# Reshaping an antibody interface against EagT6

The target was effector EagT6 from Pseudomonas aeruginosa: MTLYRLHEADLEIPDAWQDQSINIFKLPASGPAREASFVISRDASQGDAPFADYVARQLENAEKQLPGFKLHKRWDINIHGHAAVLLDYQWQREGRDLMLRQVFIERRPAVLITTLTTTPADLPHHEPAWKQAMQTLVPRPTPS

The starting antibody Fv, with heavy (HC) and light (LC) chains each numbered sequentially, was: VH: EVTLKESGPALVKPTQTLTLTCTFSGFSLDELFIRIGWIRQPPGKALEWLANIQSYDKKHYNPSLKNRLTISKDTSKNQVVLTMTNMDPVDTATYYCARFTIDESDVWGQGTMVTVSS VL: DIQMTQSPSSLSASVGDRVTITCLASEDISEGLAWYQQKPGKAPKLLIYAADDLESGVPSRFSGSGSGTDYTLTISSLQPEDFATYYCQQEFTSRGTFGGGTKVEIK

Predicted starting complex, target first:
Amino acid sequence: MTLYRLHEADLEIPDAWQDQSINIFKLPASGPAREASFVISRDASQGDAPFADYVARQLENAEKQLPGFKLHKRWDINIHGHAAVLLDYQWQREGRDLMLRQVFIERRPAVLITTLTTTPADLPHHEPAWKQAMQTLVPRPTPS
Amino acid sequence: EVTLKESGPALVKPTQTLTLTCTFSGFSLDELFIRIGWIRQPPGKALEWLANIQSYDKKHYNPSLKNRLTISKDTSKNQVVLTMTNMDPVDTATYYCARFTIDESDVWGQGTMVTVSS
Amino acid sequence: DIQMTQSPSSLSASVGDRVTITCLASEDISEGLAWYQQKPGKAPKLLIYAADDLESGVPSRFSGSGSGTDYTLTISSLQPEDFATYYCQQEFTSRGTFGGGTKVEIK
Repeated sequence: MTLYRLHEADLEIPDAWQDQSINIFKLPASGPAREASFVISRDASQGDAPFADYVARQLENAEKQLPGFKLHKRWDINIHGHAAVLLDYQWQREGRDLMLRQVFIERRPAVLITTLTTTPADLPHHEPAWKQAMQTLVPRPTPS
Repeated sequence: EVTLKESGPALVKPTQTLTLTCTFSGFSLDELFIRIGWIRQPPGKALEWLANIQSYDKKHYNPSLKNRLTISKDTSKNQVVLTMTNMDPVDTATYYCARFTIDESDVWGQGTMVTVSS
Repeated sequence: DIQMTQSPSSLSASVGDRVTITCLASEDISEGLAWYQQKPGKAPKLLIYAADDLESGVPSRFSGSGSGTDYTLTISSLQPEDFATYYCQQEFTSRGTFGGGTKVEIK
């Protein structure tokens, strides 16, 4: 049993249960821009792989699986001492262009992933709020 | 208003170490998705990027020069410092610092001419 | 690092001419490309970002195009103030490498 902490409550969870938590936020419409989403997720599949190889695998998978995939940006960055990679890419769902901005943040035991989902035309309108949120993102230290 | 200004010696002797300072205002290098880069241009020749630095000391160097370059920052003074060792007459150039971002226009300093000569 | 190859290295043109400058990247940069204009004794000035978006205040005679590894800057009707050296820069990665430049000269 391990103590599990939500915003609203603490409870004990069996050690065998796997935490698949996702945080989902809606960004309100802004001027001509429609509502967007900001999702925080965790991926424990890095294992012993170098972070660069992990990110390359994620990118390769997206390229193979997503219709109309087009990578626009890949920046190596650092967030509060954590290696991180920013990817901007688009893909088409049912003929509509989606624009994703993902930041992969290396952290043990799981990579922390933030995903902004919008459209190519709407991205500039959501960027200020997205940038402010990311500026305040401070990963907690991993207990040893 | 964003500004950058390069400072350092106008003349350096061969084998000496060049130290250049970029003093900036209107932004903080603690902001994510901002980087300050150094670019040089020999007289009559192409722009050559040298190095850049981001928040949390994320650094990149031109691979052909990385043995000779060190970039650092002093956030309290709003300064970025480039050090280049073993200067040679071929390193004579105008040296620029510039700020690059994910979502705003680039801003360049006016450049400083460095001559490497006996 | 991603290598950026510009061509031609120089060209001669007259006022009113259409000028085309090419930039090749060593790998796909997905429109993460900027074009700069530089006049003697001055720092480079941004003209185009994201391959085809004009920077504010840049005349509409300048245009960019391309995708993948192949990119083009076009000046539709060359003006006297356009005689300068032009550079491409990749913005796809955080390392920002430049092309070798193209000098546009009178005649």

All structures and binding effects here came from computation, not measurement.

## Round 1

Versus the running best, still the starting design, HC F33Q was predicted to bind far worse. The phenylalanine in CDR-H1 had nestled among target I77, L86, W130, K131 and M134. The variant gave no reliable pose, but a polar amide was probably a poor substitute in that largely hydrophobic pocket.

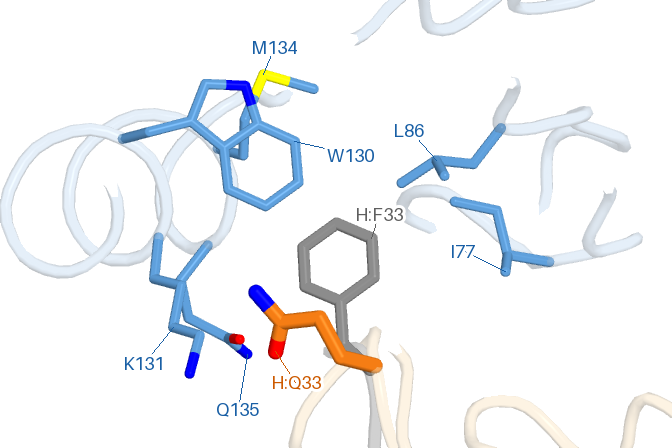
HC F33Q, with the old side chain gray, the new one orange, and target residues including I77, L86 and W130 blue. Here and below, any dashes link polar atoms that lie close in one sampled model; the text counts only contacts that most of the models share.

## Round 2

Against the target, the HC L32V, Y56N, H60K and D103E variant was predicted to perform far worse than the running best. HC L32 had rested on target I79 and Q135, HC Y56 had hydrogen-bonded to target H80, and HC D103 had paired with target K131. HC H60 had only grazed target D76. Without a trustworthy pose, no single change could be blamed.

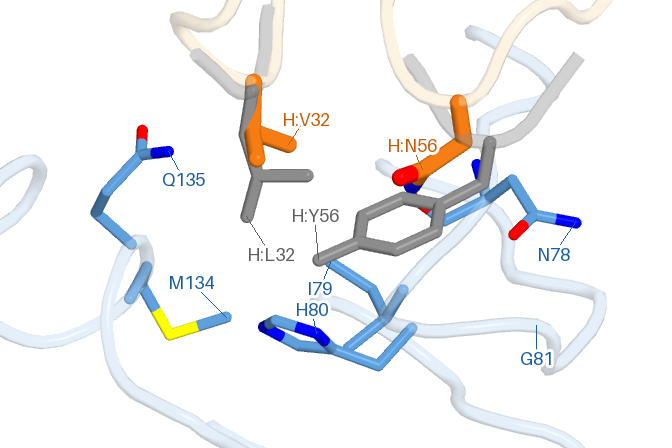
HC Y56N and L32V near target N78, I79, H80 and Q135.

## Round 3

For HC E31L and Y56N with LC D28E and S30H, predicted binding was slightly lower. HC N56 bonded to the target N78 backbone but gave up target I79 and H80. LC H30 traded a hydrogen bond for packing on target L59 and L71, LC E28 approached the like-charged target E63, and HC L31 stayed peripheral. The mild loss suggested that HC Y56N alone did not explain round 2.

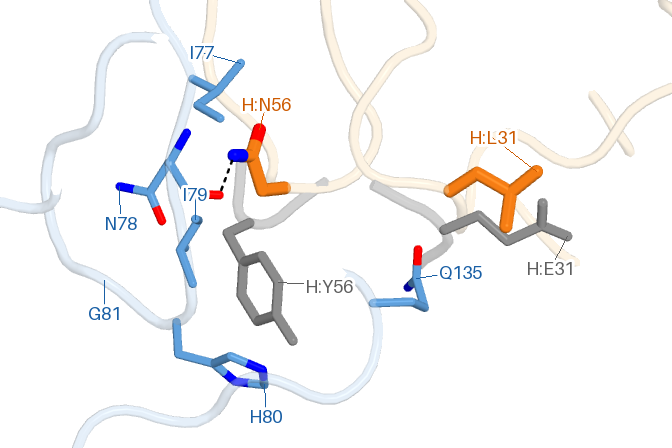
HC Y56N and E31L with target N78, H80 and Q135.

## Round 4

Applied to the running best, HC E31T was roughly binding-neutral in the model and was not kept. Both side chains merely brushed target Q135. Elsewhere, LC E31 lost its salt bridge to target K70, while LC S30 settled against that lysine.

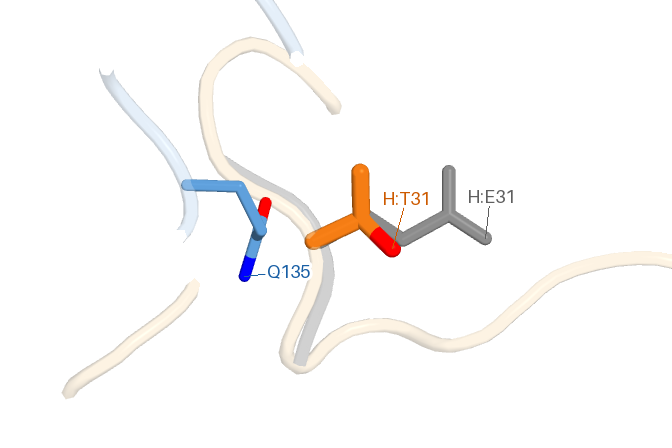
HC E31T beside target Q135.

## Round 5

Versus the running best, HC L32I and D103W with LC S94F were computed to bind worse. HC W103 lay against target E127 and K131 without the aspartate's salt bridge, and LC F94 lost the serine's hydrogen bond to the target D76 backbone. HC I32 still touched target I79. The polar losses may have outweighed new bonds elsewhere.

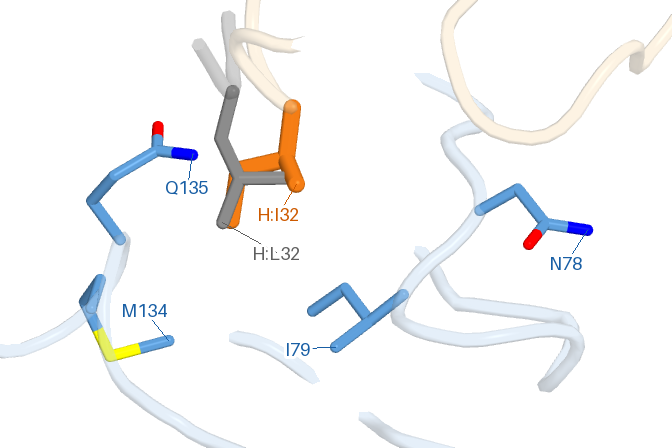
HC L32I among target I79, M134 and Q135.

## Round 6

Against the target, the variant with HC F33Y, HC R35M and LC T93F was predicted to fare worse than the running best. HC R35 had leaned on target W75, which LC T93 had scarcely reached. No dependable pose emerged. Putting a hydroxyl into the hydrophobic pocket around HC F33 was a plausible cost, though it was not tested alone.

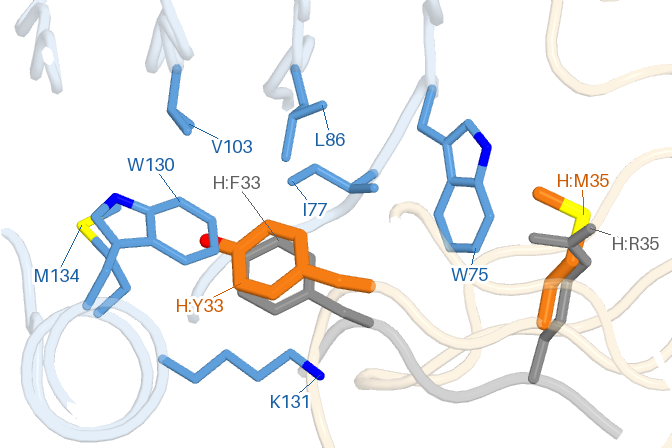
HC F33Y and R35M with target W75, I77, L86 and W130.

## Round 7

For HC R35Q, predicted binding was far higher, and this became the running best. Glutamine preserved the packing on target W75, while the LC E91 backbone gained a hydrogen bond to target K73. That modest rearrangement hardly explained so large a gain. Removing a positive charge may have suited a target strand that carries K73 and R74.

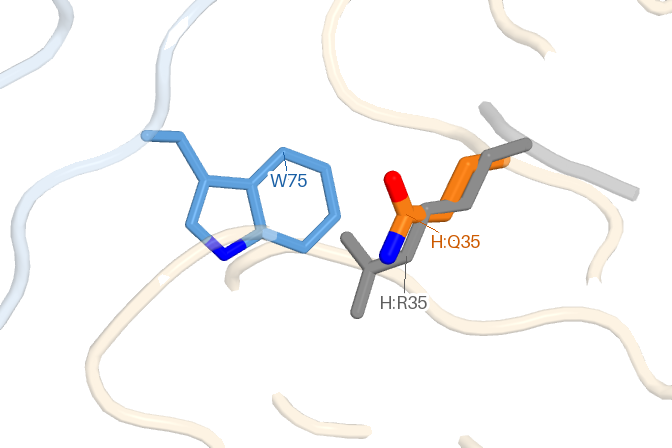
HC R35Q beside target W75.

## Round 8

Applied to the running best, HC S55A and T101A with LC S94N left predicted binding about the same and were set aside. LC N94 stayed on target W75 and added a hydrogen bond to the target D76 backbone. Both alanines remained at the fringe, while HC Q35 slipped off target W75, so gains and losses may have cancelled.

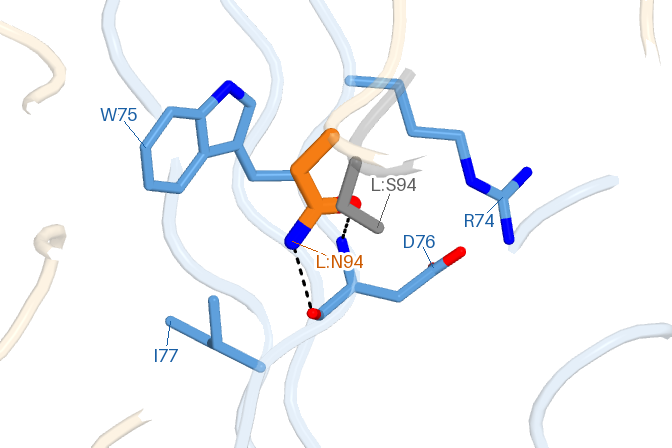
LC S94N near target W75 and D76.

## Round 9

Versus the running best, HC E31T, I102L and D106P with LC S94N were predicted to bind better, and all were carried forward. In CDR-H3, HC L102 held onto hydrophobic target W75, L86 and W130 but left K73. LC N94 again bonded to the target D76 backbone, and HC P106 made no lasting contact.

Since HC E31T and LC S94N had appeared in neutral rounds, the leucine's shape or a loop stiffened by proline seemed likelier causes, though neither was isolated.

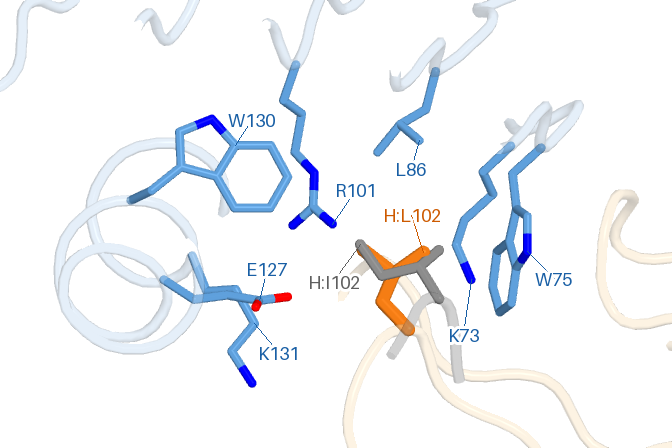
HC I102L among target K73, W75, L86 and W130.

## Round 10

Against the target, the variant with HC I34V, LC S30G and LC E31D performed slightly better in the model and became the running best. LC G30 surrendered the serine's hydrogen bonds to target L71 and H72, but LC D31 now engaged that histidine through both backbone and side chain. HC V34 had no stable contact. Glycine may have let CDR-L1 bring the shorter acid into position.

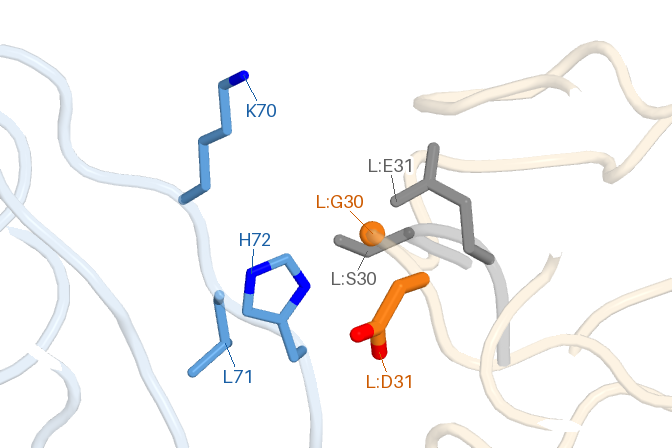
LC S30G and E31D beside target K70, L71 and H72.

## Round 11

For HC Y56K and L102I with LC F92Y, computed binding was lower. HC K56 lost the tyrosine's packing on target I79 and its hydrogen bond to target H80. HC I102 and LC Y92 kept their predecessors' partners, which pointed tentatively to the missing CDR-H2 ring, although undoing the leucine could also have mattered.

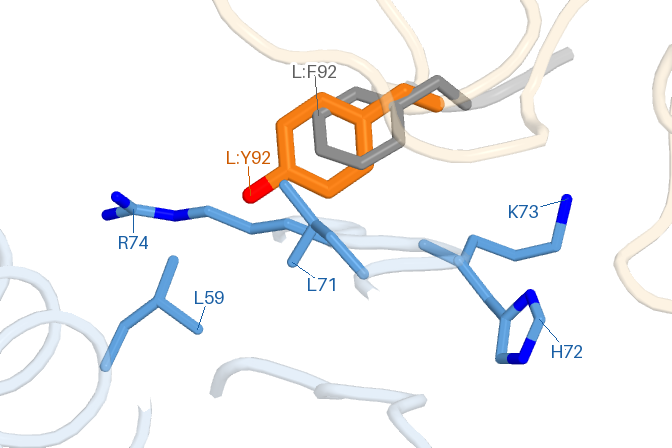
LC F92Y along target L71, H72, K73 and R74.

## Round 12

Applied to the running best, HC K58T was predicted to be about neutral and was not adopted. The lysine had stretched across target D76, I77 and N78, whereas threonine reached only I77. The extra reach apparently contributed little.

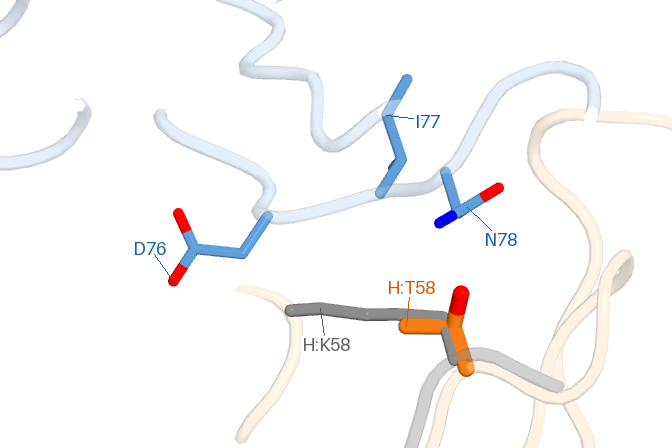
HC K58T beside target D76, I77 and N78.

## Round 13

Versus the running best, HC S55A, K58A and H60L were modelled to bind about equally well and were not retained. HC A58 and L60 largely withdrew from target D76 through N78, and HC A55 remained marginal. This part of CDR-H2 again looked tolerant.

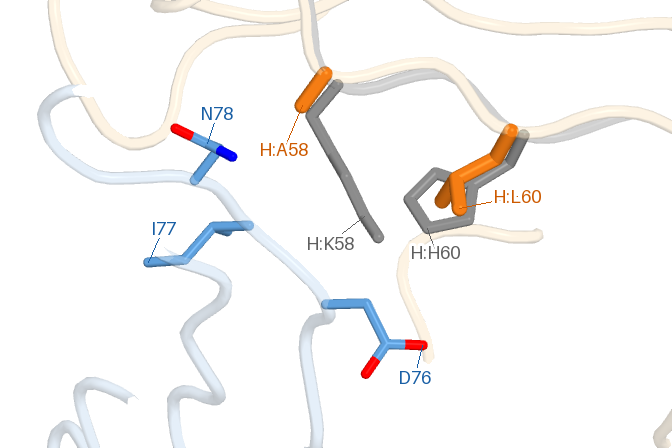
HC K58A and H60L near target D76, I77 and N78.

## Round 14

Against the target, the HC D30T, T31I, Q35G and S105G variant was predicted to perform worse than the running best. HC T30 kept its backbone bond to target Q135, and HC I31 and G105 added no contacts. HC G35 lost target W75, while HC Q54 lost its bond to the target D76 backbone. Removing the glutamine side chain seemed the likeliest cost.

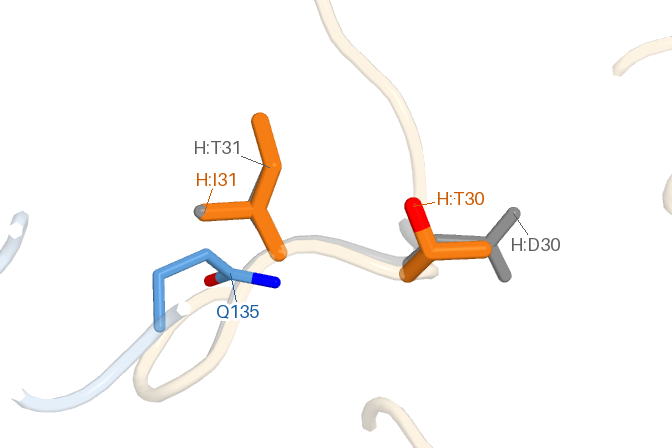
HC D30T and T31I beside target Q135.

## Round 15

For HC T31L and D103Y with LC E91H and T93Y, predicted binding was far lower. HC Y103 replaced the salt bridge to target K131 with a hydrogen bond, LC H91 lost the backbone bond to target K73, and LC D31 loosened from target H72. HC L31 and LC Y93 gained packing on target Q135 and R74, respectively, but that probably could not offset removing acids near the target's lysines.

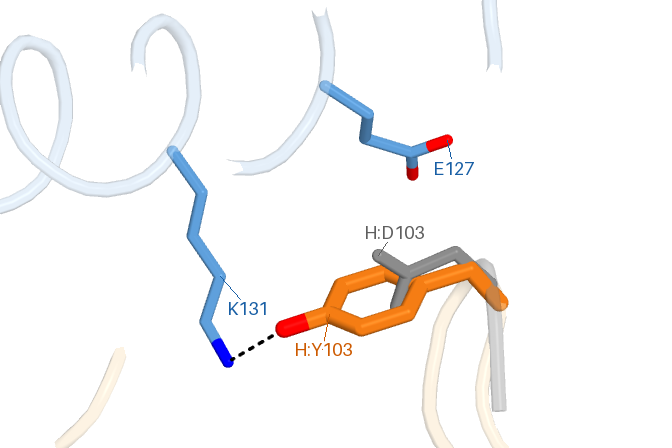
HC D103Y with target E127 and K131.

## Round 16

Applied to the running best, LC G30Y, D31L, F92V and T93F were predicted to disfavor binding. LC Y30 spread over target L59, E63, F69 and L71, and LC F93 met target R74. However, LC L31 abandoned target H72, while LC V92 covered less of the strand and lost the backbone pairing with target R74. New hydrophobic contact seemed a poor exchange for that grip on the strand.

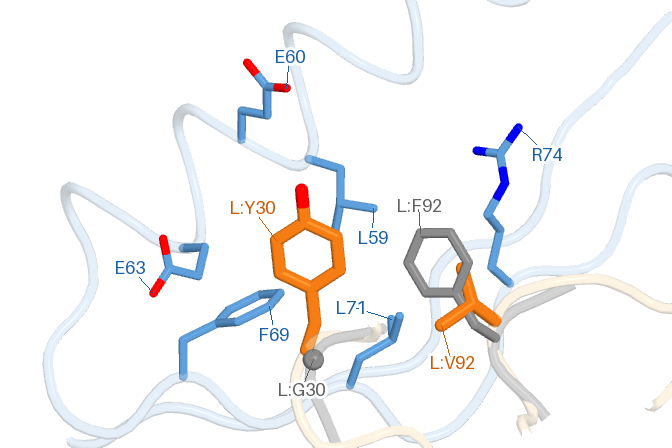
LC F92V and G30Y near target L59, F69, L71 and R74, with the old binder superposed on the new pose.

## The overall best and what EagT6 wants

The best design came from round 10 and was predicted to bind far better than the start, with a confidently modelled interface. It carried HC E31T, I34V, R35Q, I102L and D106P, plus LC S30G, E31D and S94N.

Its sequence was: VH: EVTLKESGPALVKPTQTLTLTCTFSGFSLDTLFVQIGWIRQPPGKALEWLANIQSYDKKHYNPSLKNRLTISKDTSKNQVVLTMTNMDPVDTATYYCARFTLDESPVWGQGTMVTVSS VL: DIQMTQSPSSLSASVGDRVTITCLASEDIGDGLAWYQQKPGKAPKLLIYAADDLESGVPSRFSGSGSGTDYTLTISSLQPEDFATYYCQQEFTNRGTFGGGTKVEIK

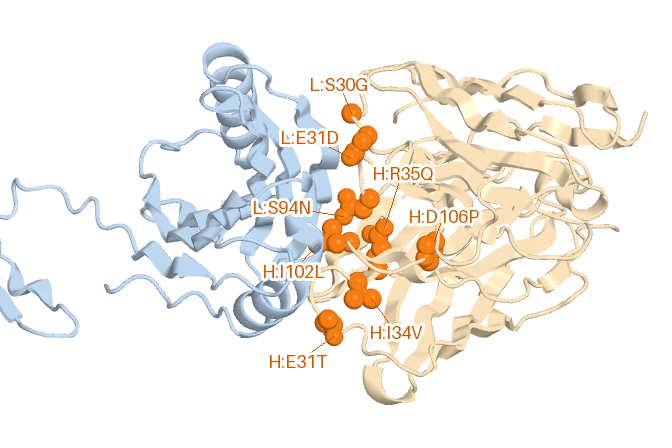
The final complex, with the target pale blue, the binder pale orange and side chains differing from the start as orange spheres.

The predictions favored a hydrophobic center, with phenylalanine at HC 33 and leucine at HC 102 against target L86 and W130. Beside target W75 they favored neutral glutamine over arginine at HC 35, the only gain traced to a single change.

The remaining preferences were inferred from combined changes. They included leucine at HC 32 on target I79, tyrosine at HC 56 on target H80, and aspartate at HC 103, which joined HC E104 in pairing with target K131. Along the target strand from L71 to D76, the predictions favored the ring of LC F92 and hydrogen bonds from LC D31, E91 and N94.

HC 31, 55, 58 and 60 looked permissive. The predictions argued against a polar residue at HC 33 and, less directly, against glycine at HC 35, losing acids near target lysines, or trading strand hydrogen bonds for hydrophobic bulk.